# Designing a minibinder for an ADP-ribosylglycohydrolase family protein

A glutamate projects from a helix of this Streptomycetaceae ADP-ribosylglycohydrolase family protein, placing a negative charge beside a leucine-rich strand. A 68-residue minibinder is modelled against this site. Every structure and binding effect described here is computed, and none is measured.

Target sequence, possibly one domain of the protein: MAATLSAYAVANAAHVSQSWAWKARDAGIIHAPYTEEDVIALQVYACVAQLVWPGERRVRSEKHGLELWQSLAVNAAREAMSDPLTSAETVLWVLQDAALLATTAGERAALELDQLRGRTAFRLPLGEWIAQVPQTLAQLPTSRPRKPRPPMTAA

Starting binder: MMEQLKEIAREFGPPIESTREDGNRLYVRYEDGSEAEIVYRPENDYIRVRYRRAGSDGHKRFFYPYER

Predicted structure:
């Protein structure tokens, strides 16, 4: 059974403030009803949204949208969540024109000698992030229903 | 779209032994025994390659933007 999560749970499990969850929702990156996949999508989104490539300027974006390389990273993370070979050893490499996933030490080493050779990339420990999600969620307090405020004196 | 998937398949390395097309997917077997599954994801406009070398216990996955 795929449990649905509150926005509070998603942000906490992704280790970001609620405003990051609101930005991601508004940008279409995560969608209610939320699941663990949305936790990982949010965590990667918040990470790549703050990255700047050497020689580039940070461009202020009031739309909270993603550039293509950022979108590839988020999409790669979502696909990793459904892949049975994903493990705590899985690494996501983010390049300006691609995203790369590898699950074993041998495949990671091969990427570094071939596809990553001579290229600037960010290394995200995606497998470790994925592995921690159930524990983080289990430790969150249970949401309490909000009680309505008592009405003011009737007019 | 299929032509771009075939171009990526040729760039991966060894000569192609056979291919099979299935909608927006291209399955590739290389002469060295390695395999690739290349798919176009129209909802987010990207291409994903899943590649396994012969004898490997893992996969590499590559994500590229679709180029028009």
């Amino acid at each position: 059974m795929a449990a649905t999560l509150s926005a509070y749970a998603v942000a906490n499990a992704a280790h970001v403030s609620q405003s990051w969850a609101w930005k991601a929702r508004d940008a279409g990156i995560i969608h209610a009803p939320y699941t663990e996949e949305d936790v990982i999508a949010l965590q990667v989104y918040a990470c790549v949204a703050q990255l700047v490539w050497p020689g580039e300027r940070r461009v202020r974006s009031e739309k909270h949208g993603l550039e293509l390389w950022q979108s590839l990273a988020v999409n790669a993370a979502r696909e990793a969540m459904s892949d049975p070979l994903t493990s705590a050893e899985t690494v996501l490499w983010v390049l300006q024109d691609a995203a790369l996933l590898a699950t074993t030490a041998g495949e990671r080493a091969a990427l570094e000698l071939d596809q990553l050779r001579g290229r600037t990339a960010f290394r995200l420990p995606l497998g470790e992030w994925i592995a921690q999600v159930p524990q983080t969620l289990a430790q969150l307090p249970t949401s309490r229903p909000r009680k309505p405020r008592p009405p003011m004196t009737a007019a | 779209m299929m032509e771009q998937l075939k171009e990526i398949a040729r760039e991966f390395g060894p000569p192609i032994e056979s291919t099979r097309e299935d909608g927006n997917r291209l399955y590739v077997r290389y002469e060295d025994g390695s395999e690739a599954e290349i798919v176009y994801r129209p909802e987010n406009d990207y291409i994903r390659v899943r590649y396994r070398r012969a004898g490997s216990d893992g996969h590499k996955r590559f994500f590229y933007p679709y180029e028009r």

The glutamate is target E79, which meets binder R41, Y46, R48 and F63. The binder's fifth strand pairs with the target's strand through backbone hydrogen bonds, R61 to target L101 and F63 to target A99.

All mutations are in the binder. Each variant is made from, and compared with, the parent sequence, meaning the best design so far.

## Y46->K and Y64->L

Are Y46->K and Y64->L tolerated without loss of predicted affinity?

Result: No, predicted affinity falls, and the parent stays. In strand 4, Y46 lies against target L72, N75 and E79 and hydrogen-bonds to E79. Lysine keeps L72 and N75 but, despite its positive charge, leaves E79 for a hydrogen bond to target S71. Binder N44 now hydrogen-bonds to N75. In strand 5, leucine touches target A98 as Y64 does. Either mutation could be responsible.

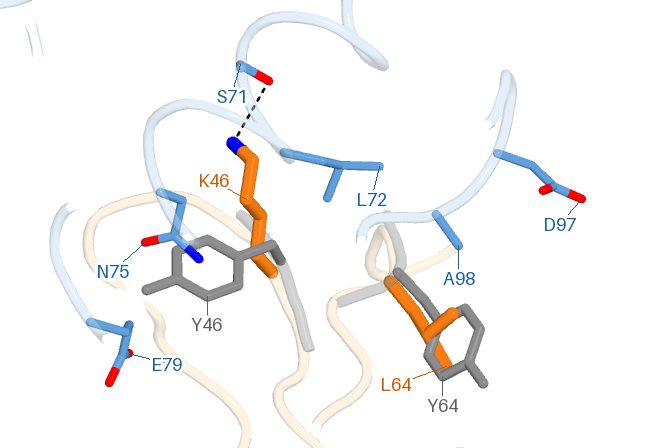
Y46->K and Y64->L, with old side chains gray, new ones orange and target residues, including S71, E79 and A98, blue. Here and below, any dashes link polar atoms that lie close in one sampled model; the discussion ignores those that don't recur across predictions.

## Y46->K, S56->D, R61->L and F63->D

What do Y46->K, S56->D, R61->L and F63->D do to predicted affinity?

Result: They lower it sharply and are discarded. No reliable binding position emerges. In the parent, loop residue S56 hydrogen-bonds to target E107, R61 forms a salt bridge with target D83, and F63 nestles among target A76, E79, A99 and L101. Aspartates at 56 and 63 would face like charges, and leucine cannot form a salt bridge, so several causes are plausible.

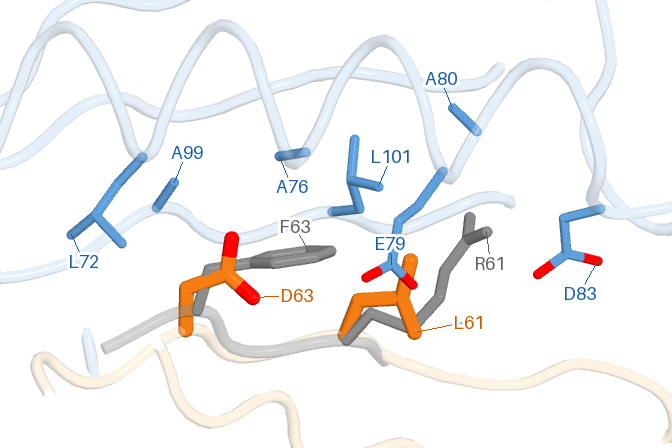
R61->L and F63->D overlaid on the parent's pose, near target E79, D83 and L101.

## H59->I, K60->Y, F63->N and Y64->F

Do H59->I, K60->Y, F63->N and Y64->F weaken or strengthen the modelled grip?

Result: They weaken it greatly, so the parent stays. The variant cannot be placed with confidence. Loop residue H59 originally touches target L85, while K60 in strand 5 lies against target E107 and L111. Putting a small, polar asparagine in F63's largely hydrophobic setting is a likely cost, though it is not tested alone.

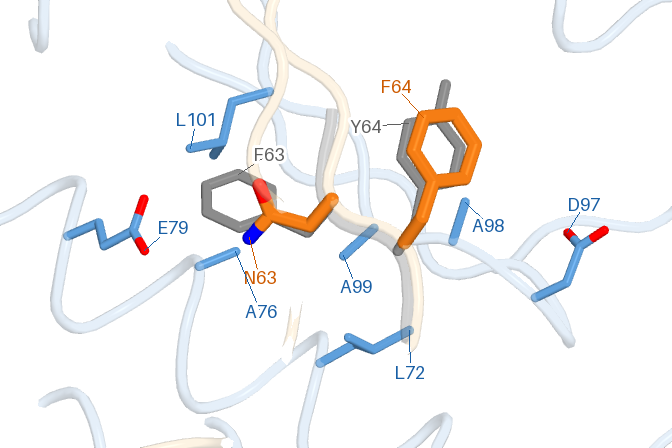
F63->N and Y64->F near target A76, A98, A99 and L101.

## R41->K, G58->K, F62->Q and F63->M

Would R41->K, G58->K, F62->Q and F63->M strengthen the predicted binding?

Result: No, predicted binding is far weaker, and none is kept. The binder's placement becomes uncertain. R41 in strand 3 had a salt bridge to target E79, and loop residue G58 grazed target T103 and E107. F62 had covered target L100, L111 and Q115. Removing the neighbouring rings at 62 and 63 may strip strand 5 of much of its hydrophobic contact.

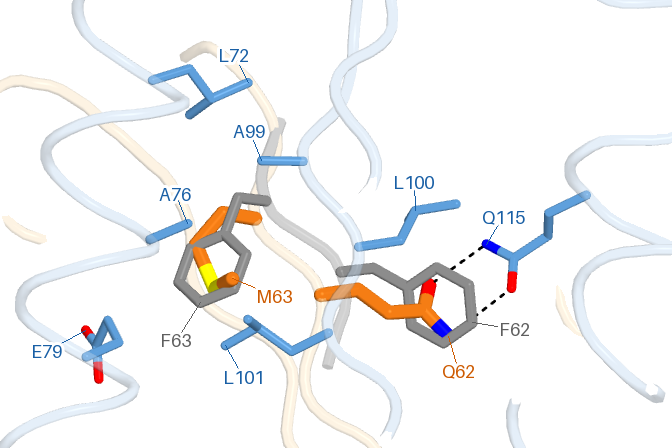
F62->Q and F63->M near target A76, L100, L101 and Q115.

## R61->P

Would R61->P make the binder better?

Result: Probably not; it looks far worse in the prediction and is dropped. Proline retains packing and a backbone hydrogen bond with target L101 but loses the D83 salt bridge. Binder H59 also leaves target L85, and K60 leaves target L111. Proline's rigid ring and missing amide hydrogen suit strands poorly, so local distortion may explain the wider losses.

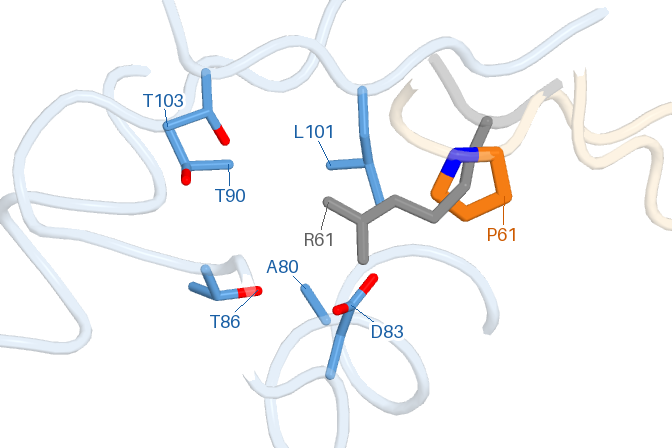
R61->P near target D83, L101 and T103.

## H59->E

Is H59->E tolerated without loss of predicted affinity?

Result: Yes, predicted affinity even improves, and this becomes the parent sequence. Glutamate rests against target L85, as histidine does in this loop, and brings a negative charge near target D83. That would ordinarily be unfavourable, so the contacts do not explain the gain.

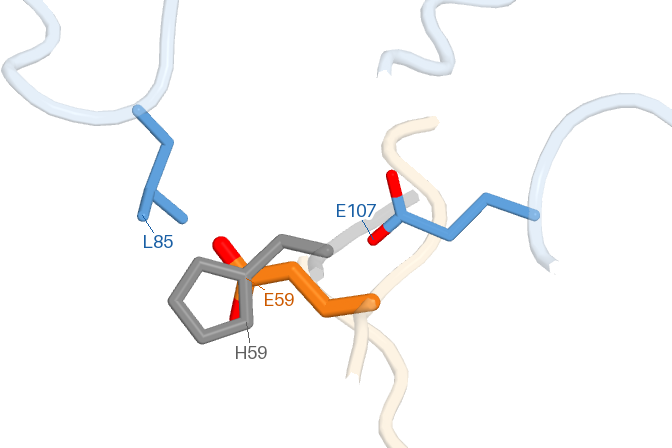
H59->E near target L85 and E107.

## Y46->L, R50->E, F63->E and Y64->V

What do Y46->L, R50->E, F63->E and Y64->V do to predicted affinity?

Result: They lower it greatly, and the parent stays. No dependable complex is modelled. In this parent, R50 in strand 4 forms a salt bridge with target D83. Glutamates at 50 and 63 could repel D83 and E79, while the aromatic rings at 46, 63 and 64 all disappear. Their separate effects are unknown.

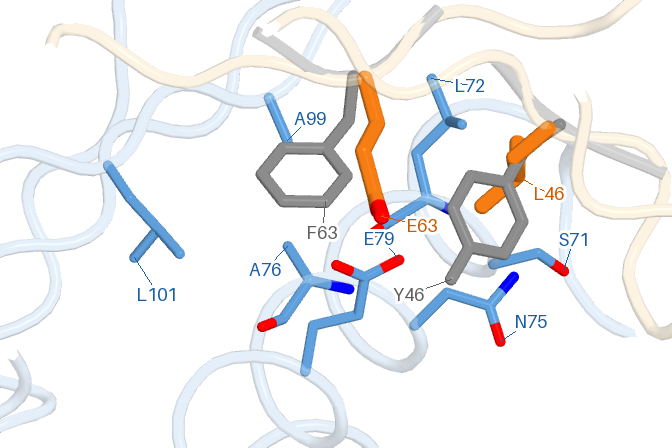
F63->E and Y46->L overlaid on the parent's pose, near target L72, E79 and L101.

## K60->F

Does K60->F weaken or strengthen the modelled grip?

Result: Neither; the modelled grip is essentially unchanged, and K60 stays. Lysine touches target L111 here, whereas phenylalanine spreads across E107, A110 and L111. Binder E59 also no longer sits close to target D83. More hydrophobic contact at this strand position evidently need not bring a gain.

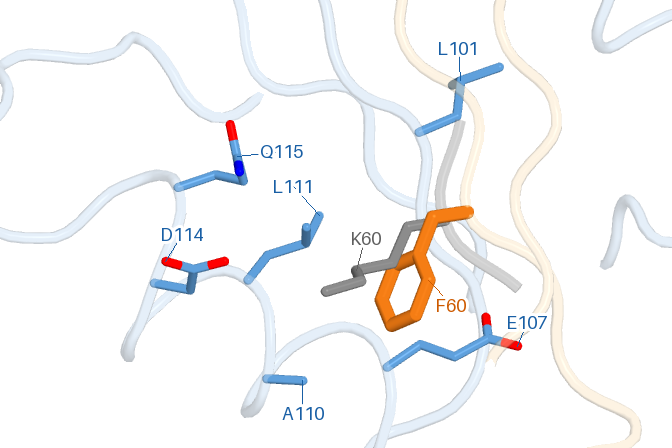
K60->F near target E107, A110 and L111.

## G58->K

Would G58->K strengthen the predicted binding?

Result: No, it weakens the predicted grip considerably and is dropped. Glycine only brushes target E107. Lysine lies against T104 and E107, but binder E59 loses its contact with target L85. The loop may need glycine's small size or backbone freedom to seat its neighbour.

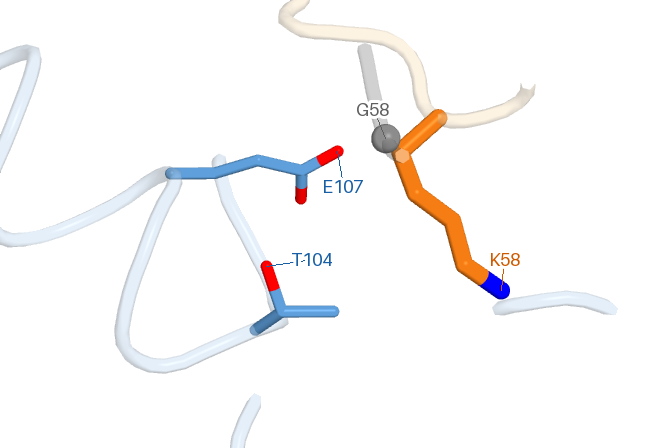
G58->K near target T104 and E107.

## Y46->N

Would Y46->N make the binder better?

Result: Probably not; the prediction is far worse, so Y46 stays. Tyrosine spans target L72, N75 and E79, while asparagine touches only L72. It may be too short to cover this helix face from strand 4.

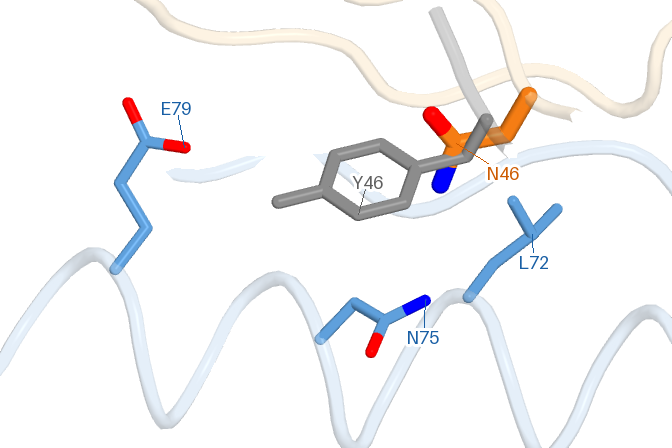
Y46->N near target L72, N75 and E79.

## R48->F and K60->Q

Are R48->F and K60->Q tolerated without loss of predicted affinity?

Result: Yes, predicted affinity rises, and both enter the parent sequence. In strand 4, F48 packs against target E79 in place of arginine's salt bridge, and Y46 stops packing there. Q60 keeps target L111 and adds packing and a hydrogen bond with E107, which suits glutamine's amide.

Binder E59 gains backbone hydrogen bonding with target T103 and is no longer close to D83, while binder R53 reaches target A110. A better-seated loop may help, but neither mutation can take sole credit.

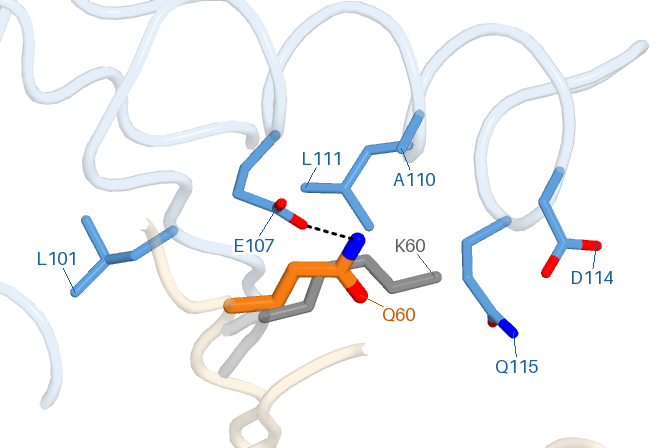
K60->Q near target E107, A110 and L111.

## F48->R, Q60->N, R61->N and P65->Y

What do F48->R, Q60->N, R61->N and P65->Y do to predicted affinity?

Result: They lower it steeply and are discarded. R48 regains its salt bridge to target E79, and N60 keeps glutamine's partners. N61 holds target L101 but loses D83, which binder R50 takes up. In strand 5, Y65 adds target L72 and a hydrogen bond to the backbone of L68, which proline merely touches. However, E59 loses its bonds to target T103, possibly outweighing the additions.

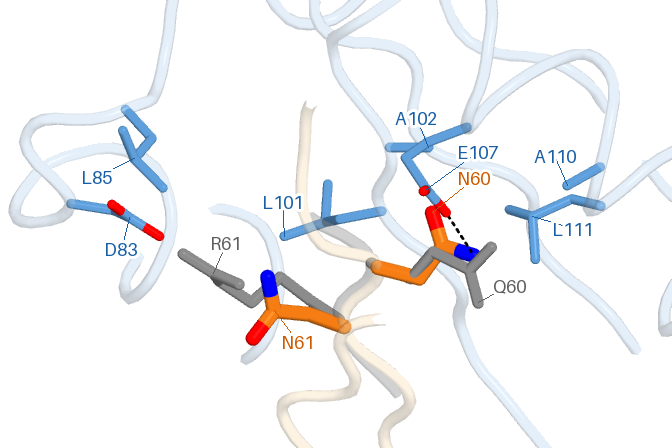
Q60->N and R61->N near target D83, L101, E107 and L111.

## R41->G, G58->S, E59->Y and R61->A

Do R41->G, G58->S, E59->Y and R61->A weaken or strengthen the modelled grip?

Result: They weaken the modelled grip, and the parent stays. G41 loses the salt bridge to target E79, and A61 loses the one to D83 while holding L101. S58, like glycine, makes only glancing contact. Y59 keeps target L85 and hydrogen-bonds to D83 but gives up T103. These lost polar contacts may contribute, though none is isolated.

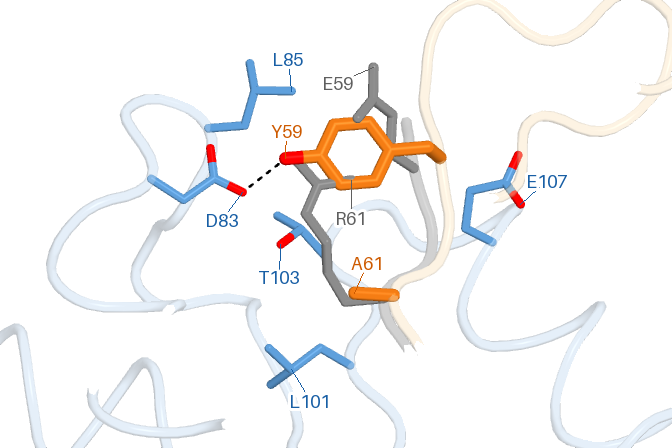
E59->Y and R61->A near target D83, L85, L101 and T103.

## N44->A

Would N44->A strengthen the predicted binding?

Result: No, predicted binding stays roughly where it was, and N44 is retained. This loop asparagine rests on target N75, which the shorter alanine hardly reaches. The contact appears to contribute little.

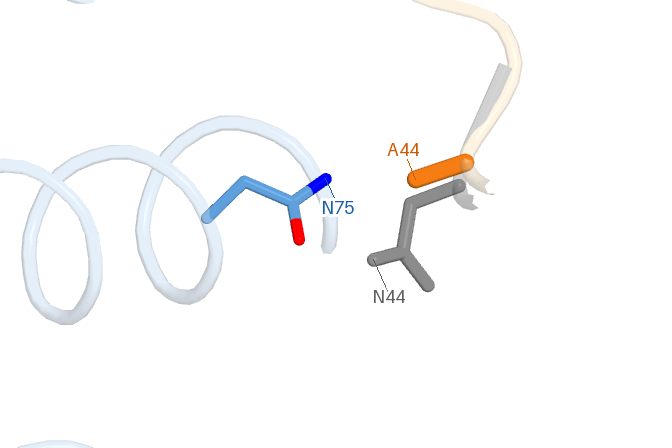
N44->A near target N75.

## F12->M, Y46->E, R61->S and Y64->F

Would F12->M, Y46->E, R61->S and Y64->F make the binder better?

Result: Probably, yes; the prediction improves, and all four are carried forward. In helix 1, M12 grazes target D114, where phenylalanine had no lasting contact. E46 trades tyrosine's hydrogen bond to target E79 for one to N75, whose amide suits a carboxylate, and touches L72. S61 gives up target D83 but holds L101, and F64 keeps target A98.

Binder R50 and R53 now form salt bridges with target E79 and E107 respectively, although E59 is again near D83. The gain belongs to the set, but it suggests that position 46 need not bond to E79, nor 61 to D83.

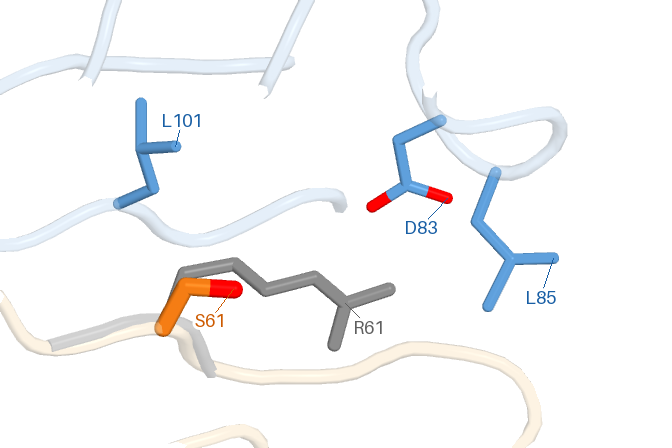
R61->S near target D83, L85 and L101.

## S61->I

Is S61->I tolerated without loss of predicted affinity?

Result: No, much of the predicted affinity is lost, so S61 stays. Serine packs and pairs with target L101, whereas the isoleucine variant has no trustworthy placement. Since the long arginine fits here, size alone is an unlikely cause. Branching next to the backbone may crowd the paired strands.

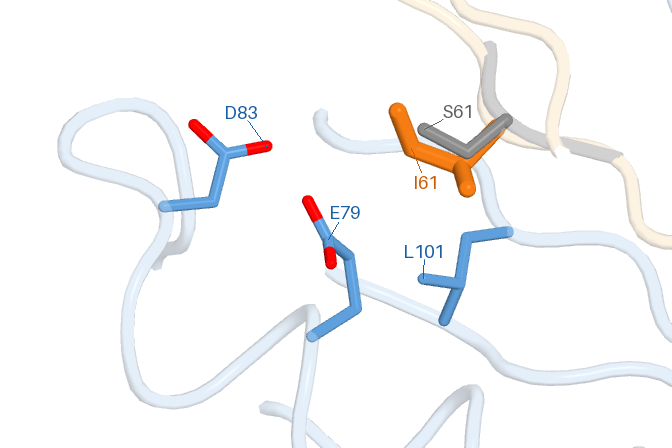
S61->I overlaid on the parent's pose, near target E79, D83 and L101.

## N44->L and Q60->W

What do N44->L and Q60->W do to predicted affinity?

Result: They lower it drastically and are not kept. The binder's position is left unresolved. N44 only skims target N75 in this parent, while Q60 hydrogen-bonds to target E107 and touches L111. Tryptophan may be too bulky, although phenylalanine was tolerated there earlier and L44 could also contribute.

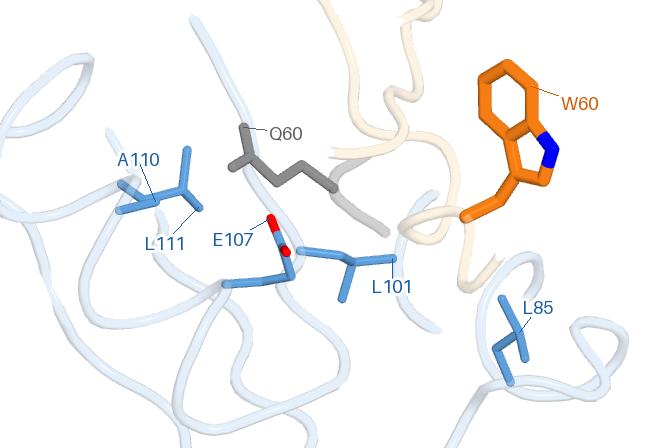
Q60->W overlaid on the parent's pose, near target E107, A110 and L111.

## R53->K, E59->N, Q60->F and F63->P

Do R53->K, E59->N, Q60->F and F63->P weaken or strengthen the modelled grip?

Result: They weaken it severely, and the parent stays. No convincing complex is predicted. In the parent, loop residue R53 and Q60 hold target E107, and E59 bonds to target T103. Proline at 63 is a strong suspect, since it removes the aromatic ring and could disrupt pairing with target A99, but the mutations are not separated.

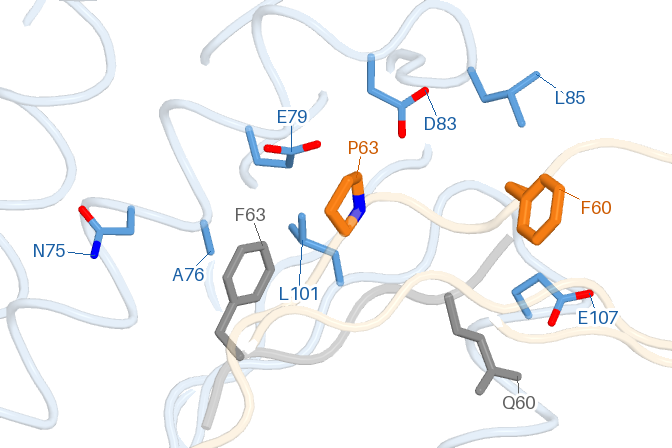
F63->P and Q60->F overlaid on the parent's pose, near target A76, E79, L101 and E107.

## The best design

The best design carries F12->M, Y46->E, R48->F, H59->E, K60->Q, R61->S and Y64->F. It is predicted to bind far better than the starting design, with a confidently modelled interface.

Final binder: MMEQLKEIAREMGPPIESTREDGNRLYVRYEDGSEAEIVYRPENDEIFVRYRRAGSDGEQSFFFPYER

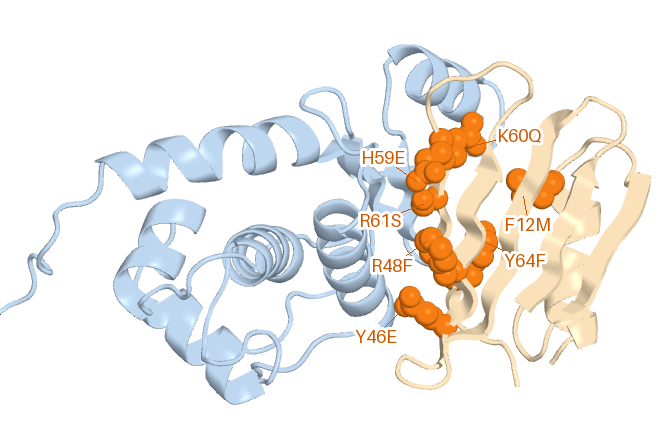
The final complex, with the target pale blue, the binder pale orange and side chains that differ from the start as orange spheres.

## What this target wants from a binder

The predictions favor a strand that pairs with target A99 and L101 and carries aromatic side chains. Binder F62 covers target L100, L111 and Q115, F63 sits among L72, A76, E79, A99 and L101, and F64 touches A98. Every variant replacing F62 or F63 fares far worse, though always alongside other mutations. Position 61 accommodates serine or arginine, both unbranched near the backbone.

Around that strand, the predictions favor glycine at 58, glutamate at 59 and glutamine at 60, with arginines at 41, 50 and 53 facing target E79 and E107. In the best combination, F48 rests on E79, and E46 reaches both L72 and N75. The side chain of N44 appears dispensable.

The predictions argue against proline or isoleucine at 61, lysine at 58 and asparagine at 46, each costly on its own. Added contact is no guarantee of better predicted binding, particularly when existing loop contacts are lost with it.